The target is a peptidase inhibitor family I36 protein from Streptomyces, and the binder is a 91-residue minibinder.

Target sequence: MPKNNSTAMRALVVAGATALSTLALGVSGASASSHTCTYDNACLYENAELEGMYLDSNSSLAMWSLSRYAGQPDTYGKSPYMGDGVKTNASSLDNWDIDSVIGVFYNSSYRGPCFTVGAYKRAMNFKSVTLSGGGGVANDRMNSHQFNNAC
Starting binder sequence: SKKEKMEELKKVMKALVEKARDAADKNDGKKLKAVIKTLKKLLEQYEAVDAEEDEEEESEEDKKERKSQKRFLKAVIKIEEKKLAEIEKKQ

Folding the sequences together gives this model.
Amino acid sequence: MPKNNSTAMRALVVAGATALSTLALGVSGASASSHTCTYDNACLYENAELEGMYLDSNSSLAMWSLSRYAGQPDTYGKSPYMGDGVKTNASSLDNWDIDSVIGVFYNSSYRGPCFTVGAYKRAMNFKSVTLSGGGGVANDRMNSHQFNNAC
Amino acid sequence: SKKEKMEELKKVMKALVEKARDAADKNDGKKLKAVIKTLKKLLEQYEAVDAEEDEEEESEEDKKERKSQKRFLKAVIKIEEKKLAEIEKKQ
């Protein structure tokens, strides 16, 4: 429990704009994500529970397998591709778009078995997601996403 | 500068939004109410930056970005207030 949570919230209110960012960092830790998503974007994560390497995407992405993760945990050299050339490995998605659903698709170019992540909703573990059309579970298999295209 | 202020406010907004979503997921009405109050104060800071005189260094793209951040923040506040009302109705 952040023992200073209420104090940090009050300090944010009282201390003015310059002190706000310092105190907000002090109240973090309620969320376990590896990256705080950008408003209106879709954030894809290597691991379940919004953990691991990530891609913070401001648009539909027609082929995850040709994309690289950004913002590695501090031990990697180059950002790896979102897959090994045979399959992709994203395992969770956080939709920070408050107006748009996201269709997540097995094939590139928004095709094939799919699932939907609602506006401002999250898919915390693709292993828990069953794809349309008898496509099985989503884990390690998805290759595109499109805003405003519900599955 | 306005740009520097906006980058600082954006970091604070992202942290507070995460905190609000966590409180909402846990149905912690007391904490959610407190975070909503802070989000509203943050919105006042965005409005204060808007009221400052235009700076030669601020591009039209930066102005659009600030307006988008403000719109997002307003929408999040409404979403979380609806969730808070649901939590309080059950209590």

Every structure and every effect on binding described here was computed by a structure prediction model that scores interfaces; nothing was measured, and whether any of these designs really binds is unknown.

### Round 1: R21→V with Q45→L

Two changes go into the starting design, the first baseline. R21, on the binder's helix 1, forms a salt bridge with the target's D94, hydrogen-bonds to the backbone of Y120, and packs against Y120 and R122, although its charge also sits close to the like charge of R122. Q45, on helix 2, only grazes the target's A17 and L20. Gain, loss or no change in predicted binding from R21→V with Q45→L?

Predicted loss. The baseline stays as it is. The model finds no placement of this variant that it trusts, so no new contacts can be read. A likely reason is that valine has no charge to pair with D94, but the two changes came together and Q45→L may share the blame.

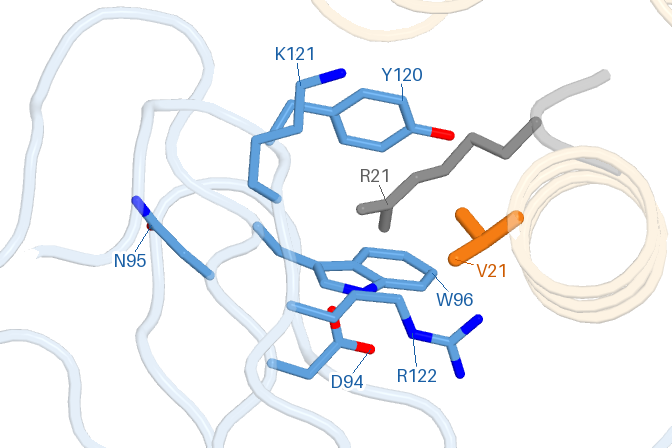
Close-up of R21→V, with the old side chain in gray, the new one in orange and the target's D94, N95, W96, Y120, K121 and R122 in blue. Only one of the repeated predictions is pictured each time, with dashes for its possible hydrogen bonds; the text follows the consensus of the predictions, so the two can differ.

### Round 2: L42→V

L42 is on the binder's helix 2, where it makes slight contact with the target's L20. Valine is also greasy, but a little smaller. How's predicted binding affected by L42→V?

It isn't, really. The variant comes out about level, and the baseline is kept. V42 has no lasting contact with the target, and the binder's predicted pose shifts somewhat. Perhaps so little rested on L42 that trimming it costs nothing noticeable.

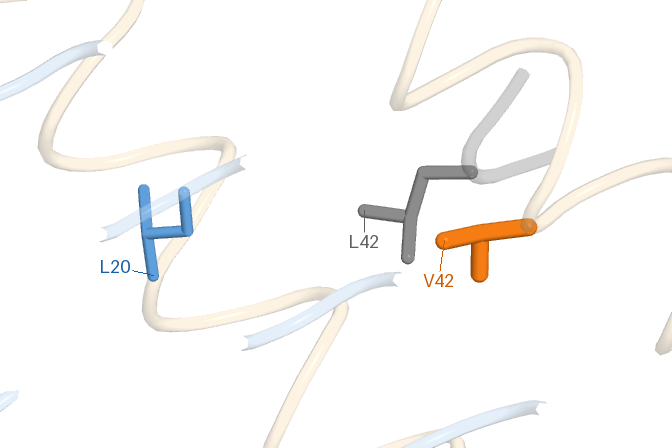
Close-up of L42→V beside the target's L20.

### Round 3: R21→K

Back to position 21, this time alone. The baseline still has R21, with its salt bridge to the target's D94, its hydrogen bond to the backbone of Y120, and its packing on Y120 and R122. Lysine is also long and positively charged. Quick sanity check on R21→K: predicted gain, loss, or wash?

Predicted gain, and the variant becomes the new baseline. K21 keeps the salt bridge and the Y120 backbone hydrogen bond, adds one to the backbone of N95, and now packs on W96 as well as Y120 and R122. The closeness to R122's like charge remains. Elsewhere, the binder's D22 gains packing on A32, while S68 loses its packing on Y39. The likely reason for the gain is that lysine keeps the charge D94 calls for while reaching more of the surface around it.

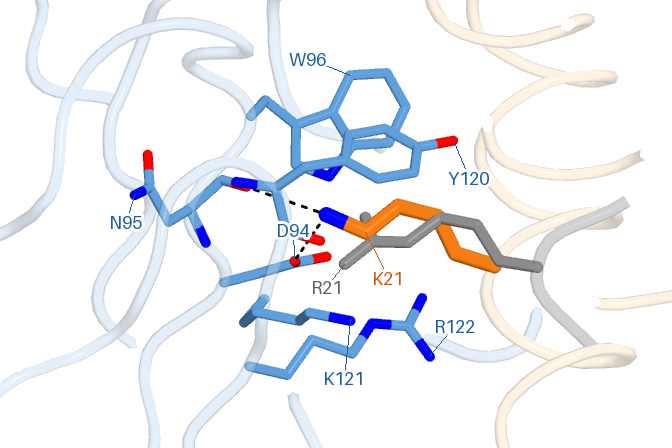
Close-up of R21→K with the target's D94, N95, W96, Y120, K121 and R122.

### Round 4: A15→K

A15, on helix 1, lightly brushes the target's A24 and T36. Lysine swaps a tiny side chain for a long, charged one. Which direction does predicted binding move with A15→K?

Upward, and K15 joins the baseline. Yet K15 itself settles into no steady contact with the target. The one recorded gain is nearby: the binder's K19 now hydrogen-bonds to the backbone of V27. That may contribute, but the contacts don't really explain the improvement.

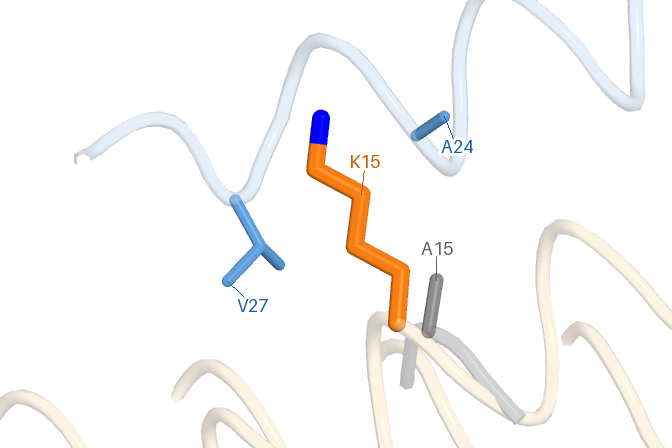
Close-up of A15→K with the target's A24 and V27.

### Round 5: K14→A with E18→K

Both positions are on helix 1. K14 packs on the target's T36. E18 does more: it hydrogen-bonds to S31, S33 and T36, and packs on T36 and W96. One change removes a positive charge; the other replaces a negative charge with a positive one. Gain, loss or no change in predicted binding from K14→A with E18→K?

Predicted gain, and both changes are carried forward. A14 just skims T36, C37 and W96. K18 still packs on T36 and W96, but E18's hydrogen bonds are gone. On contacts alone this looks like a step backward, so they don't explain the result. Nor can the pair be split: either change could be doing the work.

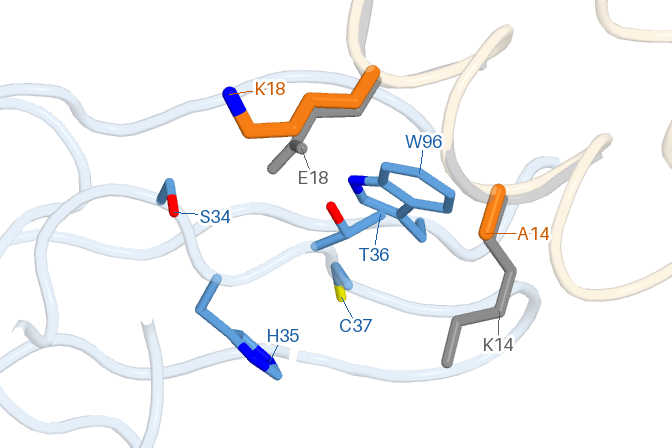
Close-up of K14→A and E18→K, with the old binder laid onto the new pose, near the target's S34, H35, T36, C37 and W96.

### Round 6: E65→I with Q69→N

On helix 3, two binder residues meet the same target side chain, Y39. E65 hydrogen-bonds to it, and Q69 packs on it. Isoleucine is greasy and uncharged; asparagine is a shorter relative of glutamine. How's predicted binding affected by E65→I with Q69→N?

Negatively, and by a wide margin. The baseline is unchanged. I65 scarcely meets Y39, while N69 still packs on it, and the binder's I79 picks up packing on I98. Isoleucine's side chain cannot hydrogen-bond, so the lost bond to Y39 is a plausible cause, though the pairing leaves the share of each change open.

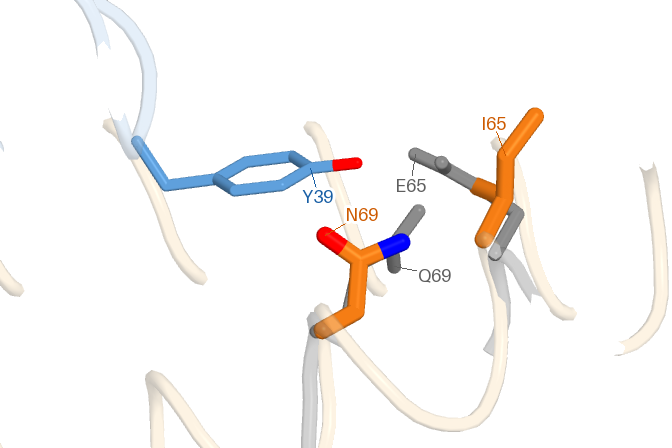
Close-up of E65→I and Q69→N, with the old binder laid onto the new pose, around the target's Y39.

### Round 7: K21→H

K21 now holds the salt bridge to the target's D94, hydrogen bonds to the backbones of N95 and Y120, and packing on W96, Y120 and R122. Histidine is shorter, aromatic and usually mostly uncharged near neutral pH. Quick sanity check on K21→H: predicted gain, loss, or wash?

Predicted loss, and a large one. K21 stays. H21 packs on Y120 and R122 and hydrogen-bonds to R122, but it no longer reaches D94, N95 or W96. The binder's E80 also loses its packing on Y120. The probable reason is the missing partner for D94's negative charge, which a new bond to R122 doesn't replace.

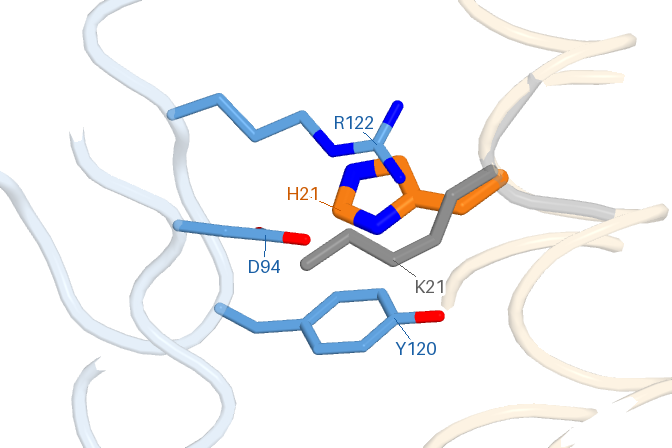
Close-up of K21→H, with the old binder laid onto the new pose, near the target's D94, Y120 and R122.

### Round 8: K10→Q with V76→M

K10, on helix 1, just reaches the target's T38 and Y39. V76, on helix 3, packs on Y120. Glutamine drops K10's charge, and methionine is longer and more flexible than valine. Which direction does predicted binding move with K10→Q and V76→M together?

Downward, far down, so neither is kept. The model can't place this variant with any confidence, which leaves no new contacts to compare. Methionine may suit the space beside Y120 poorly, or the charge at position 10 may matter; the pair can't tell us which.

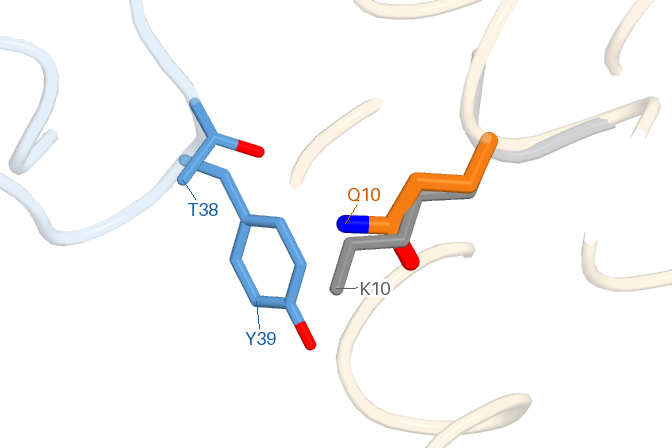
Close-up of K10→Q, laid onto the earlier design's pose, with the target's T38 and Y39.

### Round 9: K10→G with E80→A

K10 appears again, with its light touch on the target's T38 and Y39. Its companion this time is E80, on helix 3, which hydrogen-bonds to Y120 and packs on it. Glycine has no side chain, and alanine has almost none. Gain, loss or no change in predicted binding from K10→G with E80→A?

Predicted loss, again a large one, and the baseline holds. There is no dependable pose to read. Alanine's side chain can't make E80's hydrogen bond, and glycine tends to loosen a helix. Either could be behind the drop, or both.

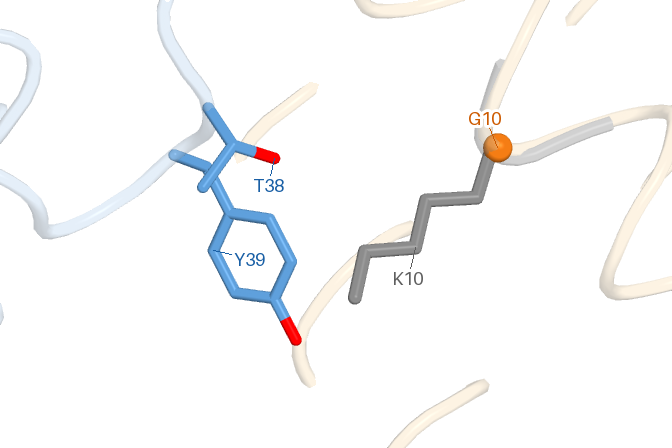
Close-up of K10→G, laid onto the earlier design's pose, with the target's T38 and Y39.

### Round 10: D22→N

D22, on helix 1, forms a salt bridge with the target's R122. Asparagine is nearly the same size but carries no charge. How's predicted binding affected by D22→N?

It isn't, really. The two designs rank about level, and D22 stays in the baseline. N22 still hydrogen-bonds to R122, and the binder's K18 gains a hydrogen bond to the backbone of H35. It seems a polar link to R122 is enough here, with or without the full charge.

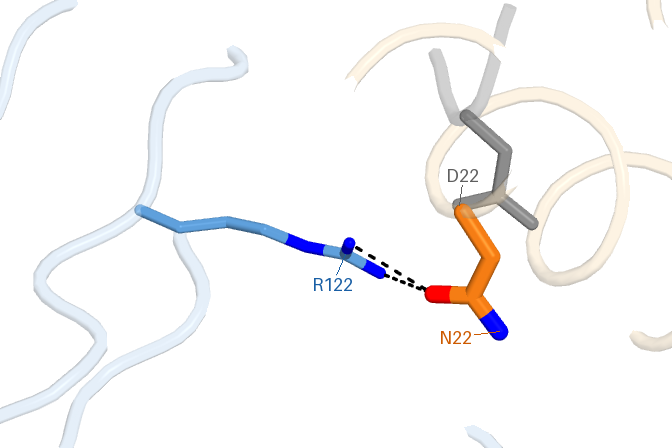
Close-up of D22→N with the target's R122.

### Round 11: K11→Q with K21→G

K11, on helix 1, has no lasting contact with the target. K21 is the busy one, with its salt bridge to D94, its backbone hydrogen bonds to N95 and Y120, and its packing on W96, Y120 and R122. Quick sanity check on K11→Q with K21→G: predicted gain, loss, or wash?

Predicted loss, and a heavy one. The baseline stands. No reliable pose emerges. Glycine has no side chain with which to answer D94 or cover W96 and Y120, which makes it the likelier culprit, although K11→Q hasn't been tested alone.

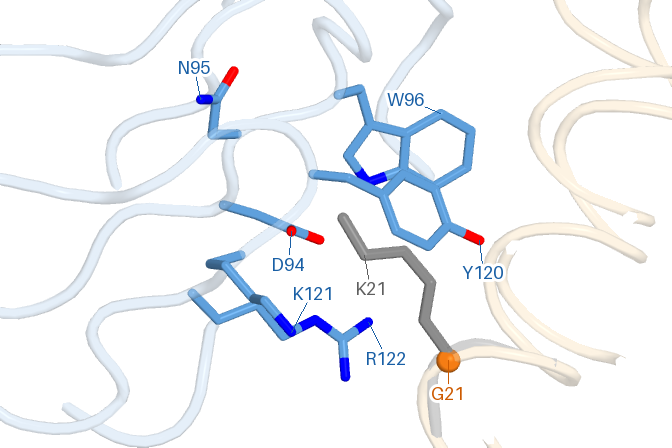
Close-up of K21→G, laid onto the earlier design's pose, with the target's D94, N95, W96, Y120, K121 and R122.

### Round 12: K10→D

Now position 10 changes alone. K10 touches the target's T38 and Y39 only lightly, and aspartate would reverse its charge. Which direction does predicted binding move with K10→D?

Downward, by a clear but not extreme step, so K10 stays. D10 does find a partner, a salt bridge with the target's K121, but the binder sits in a different pose. Perhaps the new charge pair draws the binder away from an arrangement that served it better.

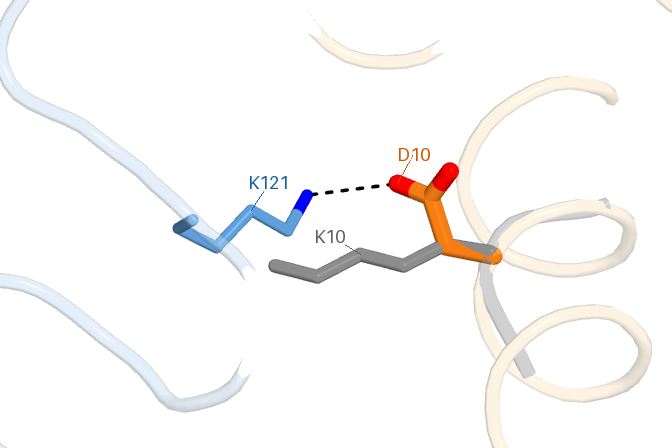
Close-up of K10→D, with the old binder laid onto the new pose, near the target's K121.

### Round 13: K21→D

K21 pairs with the target's D94, hydrogen-bonds to the backbones of N95 and Y120, and packs on W96, Y120 and R122. Aspartate is shorter and negative, though R122 is close by and positive. Gain, loss or no change in predicted binding from K21→D?

Predicted loss, and a large one. The baseline keeps K21. The model offers no pose firm enough to show whether D21 meets R122. The simplest inference is charge: aspartate would set a negative group near D94, where a positive one had been.

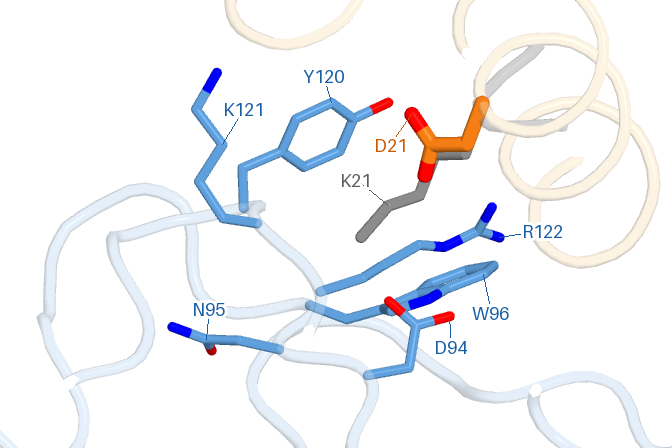
Close-up of K21→D, laid onto the earlier design's pose, with the target's D94, N95, W96, Y120, K121 and R122.

### Round 14: A14→Q

The alanine that arrived in round 5 skims the target's T36, C37 and W96. Glutamine is longer and polar, with no charge. How's predicted binding affected by A14→Q?

Positively, and Q14 enters the baseline. It packs on T38 and W96 and hydrogen-bonds to the backbone of Y39. On helix 3, E65 gains packing on Y39, and S68 gains a hydrogen bond to it. Glutamine probably helps because it is long enough to cover this loop and polar enough to bond with its backbone.

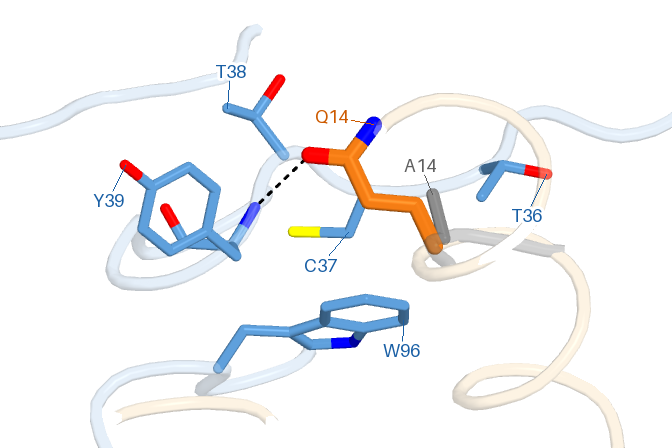
Close-up of A14→Q, with the old binder laid onto the new pose, near the target's T36, C37, T38, Y39 and W96.

### Round 15: F72→W

F72, on helix 3, packs on the target's Y39, W96 and I98. Tryptophan is a larger aromatic that can also hydrogen-bond. Quick sanity check on F72→W: predicted gain, loss, or wash?

A wash, as predicted, and F72 is kept. W72 packs on the same three residues and adds a hydrogen bond to the backbone of W96. The shared packing probably accounts for the level result; the extra bond brings no visible advantage.

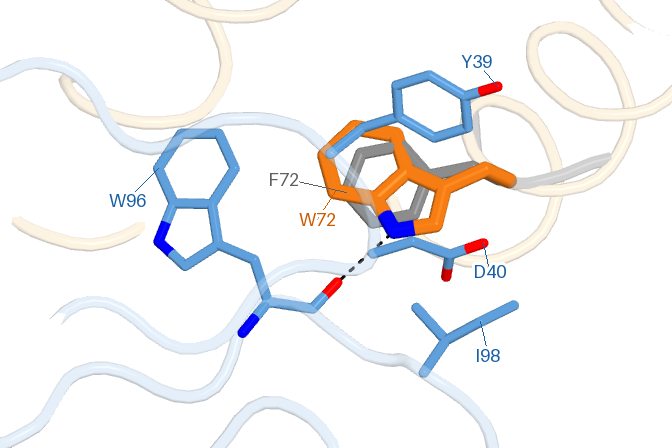
Close-up of F72→W, with the old binder laid onto the new pose, near the target's Y39, D40, W96 and I98.

### Round 16: E65→Q

E65 now both hydrogen-bonds to the target's Y39 and packs on it. Glutamine keeps the size and polarity but loses the charge. Which direction does predicted binding move with E65→Q?

Nowhere; it stays flat, and E65 remains. Q65 keeps the hydrogen bond but not the packing. Elsewhere, K19 loses its packing on V27, and S68 its hydrogen bond to Y39. The surviving bond suggests that position 65 needs polarity more than charge.

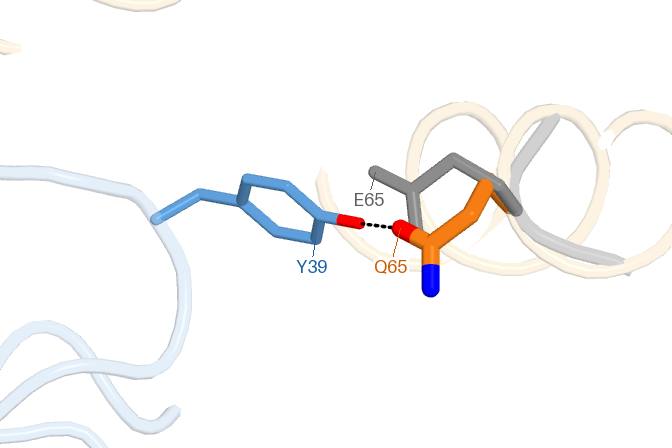
Close-up of E65→Q, with the old binder laid onto the new pose, around the target's Y39.

### Round 17: K21→Q

One more change at K21, which still has its salt bridge to the target's D94, its backbone hydrogen bonds to N95 and Y120, and its packing on W96, Y120 and R122. Glutamine is fairly long and can hydrogen-bond, but it is neutral. Gain, loss or no change in predicted binding from K21→Q?

Predicted loss, and a large one, so K21 stays. Q21 keeps a good deal: hydrogen bonds to D94 and W96, and packing on W96 and Y120. What it can't supply is a positive charge, the most likely reason for the drop. S68's hydrogen bond to Y39 also disappears.

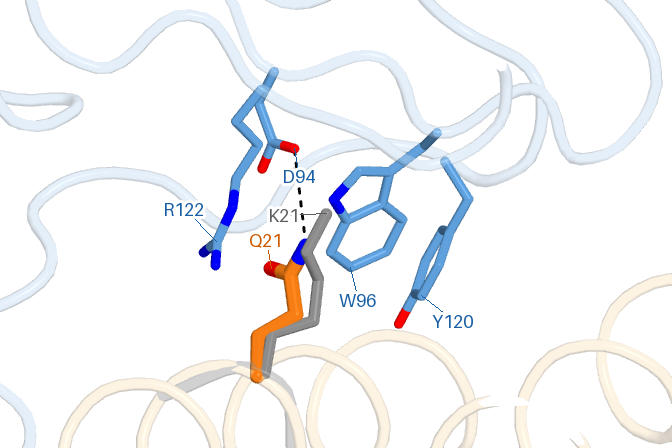
Close-up of K21→Q, with the old binder laid onto the new pose, near the target's D94, W96, Y120 and R122.

### Round 18: K19→Q

K19, on helix 1, packs on the target's V27. Glutamine is slightly shorter and uncharged. How's predicted binding affected by K19→Q?

It isn't, really. The result is about level, and K19 is retained. Q19 makes only passing contact with A24 and V27. This edge of the interface apparently asks little of the side chain.

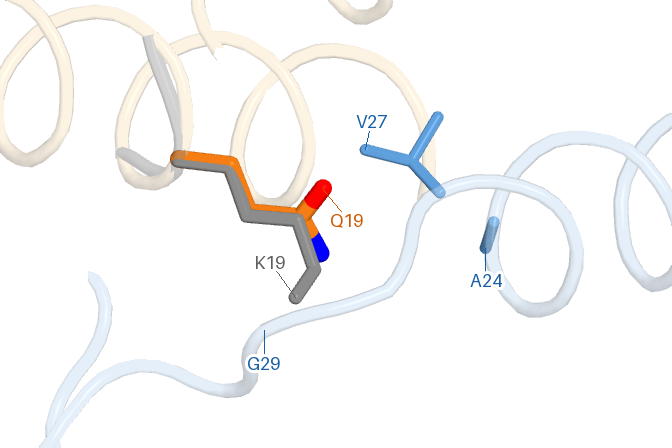
Close-up of K19→Q, with the old binder laid onto the new pose, near the target's A24, V27 and G29.

### The best design and what this target wants

The overall best is the baseline reached in round 14. It differs from the start at four positions, K14→Q, A15→K, E18→K and R21→K, and is predicted to bind far better than the starting design.

Final binder sequence: SKKEKMEELKKVMQKLVKKAKDAADKNDGKKLKAVIKTLKKLLEQYEAVDAEEDEEEESEEDKKERKSQKRFLKAVIKIEEKKLAEIEKKQ

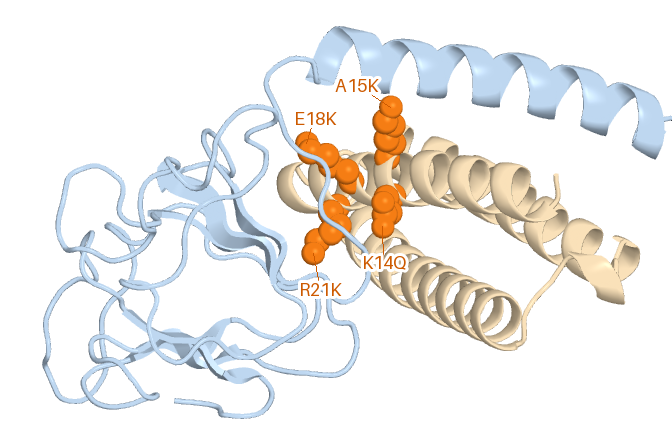
The whole final complex, with the target in pale blue, the binder in pale orange and the side chains that differ from the start as orange spheres.

The predictions favor a long, positively charged side chain at position 21, to pair with the target's D94 and lie against W96 and Y120. Lysine does better than arginine there, while valine, histidine, glycine, aspartate and glutamine all fall short, though valine and glycine were each tried alongside a second change. Glutamine's failure is the most telling: hydrogen bonds to D94 don't make up for the missing charge.

Position 14 favors a long, polar side chain that can meet the loop at T38 and Y39; glutamine there beats alanine. Lysine at 15 also helps, for reasons the contacts don't show. Lysine at 18 arrived together with a change at 14, so its own worth is unproven.

On helix 3, Y39 favors a polar partner at position 65, where glutamate and glutamine do equally well. Isoleucine there is best avoided, with the caution that it was tested only alongside Q69→N. Position 72 needs a large aromatic against Y39, W96 and I98, and either phenylalanine or tryptophan will do. V76 and E80, both against Y120, are safest left alone, since changes there appeared only in losing pairs.

Position 10 is best kept as lysine: aspartate lowers predicted binding by itself, and glutamine and glycine did so in pairs. Positions 19, 22 and 42 are more forgiving, at least toward the close relatives tried. Above all, the predictions advise against taking the positive charge away from D94, and against assuming that a new contact is a better one.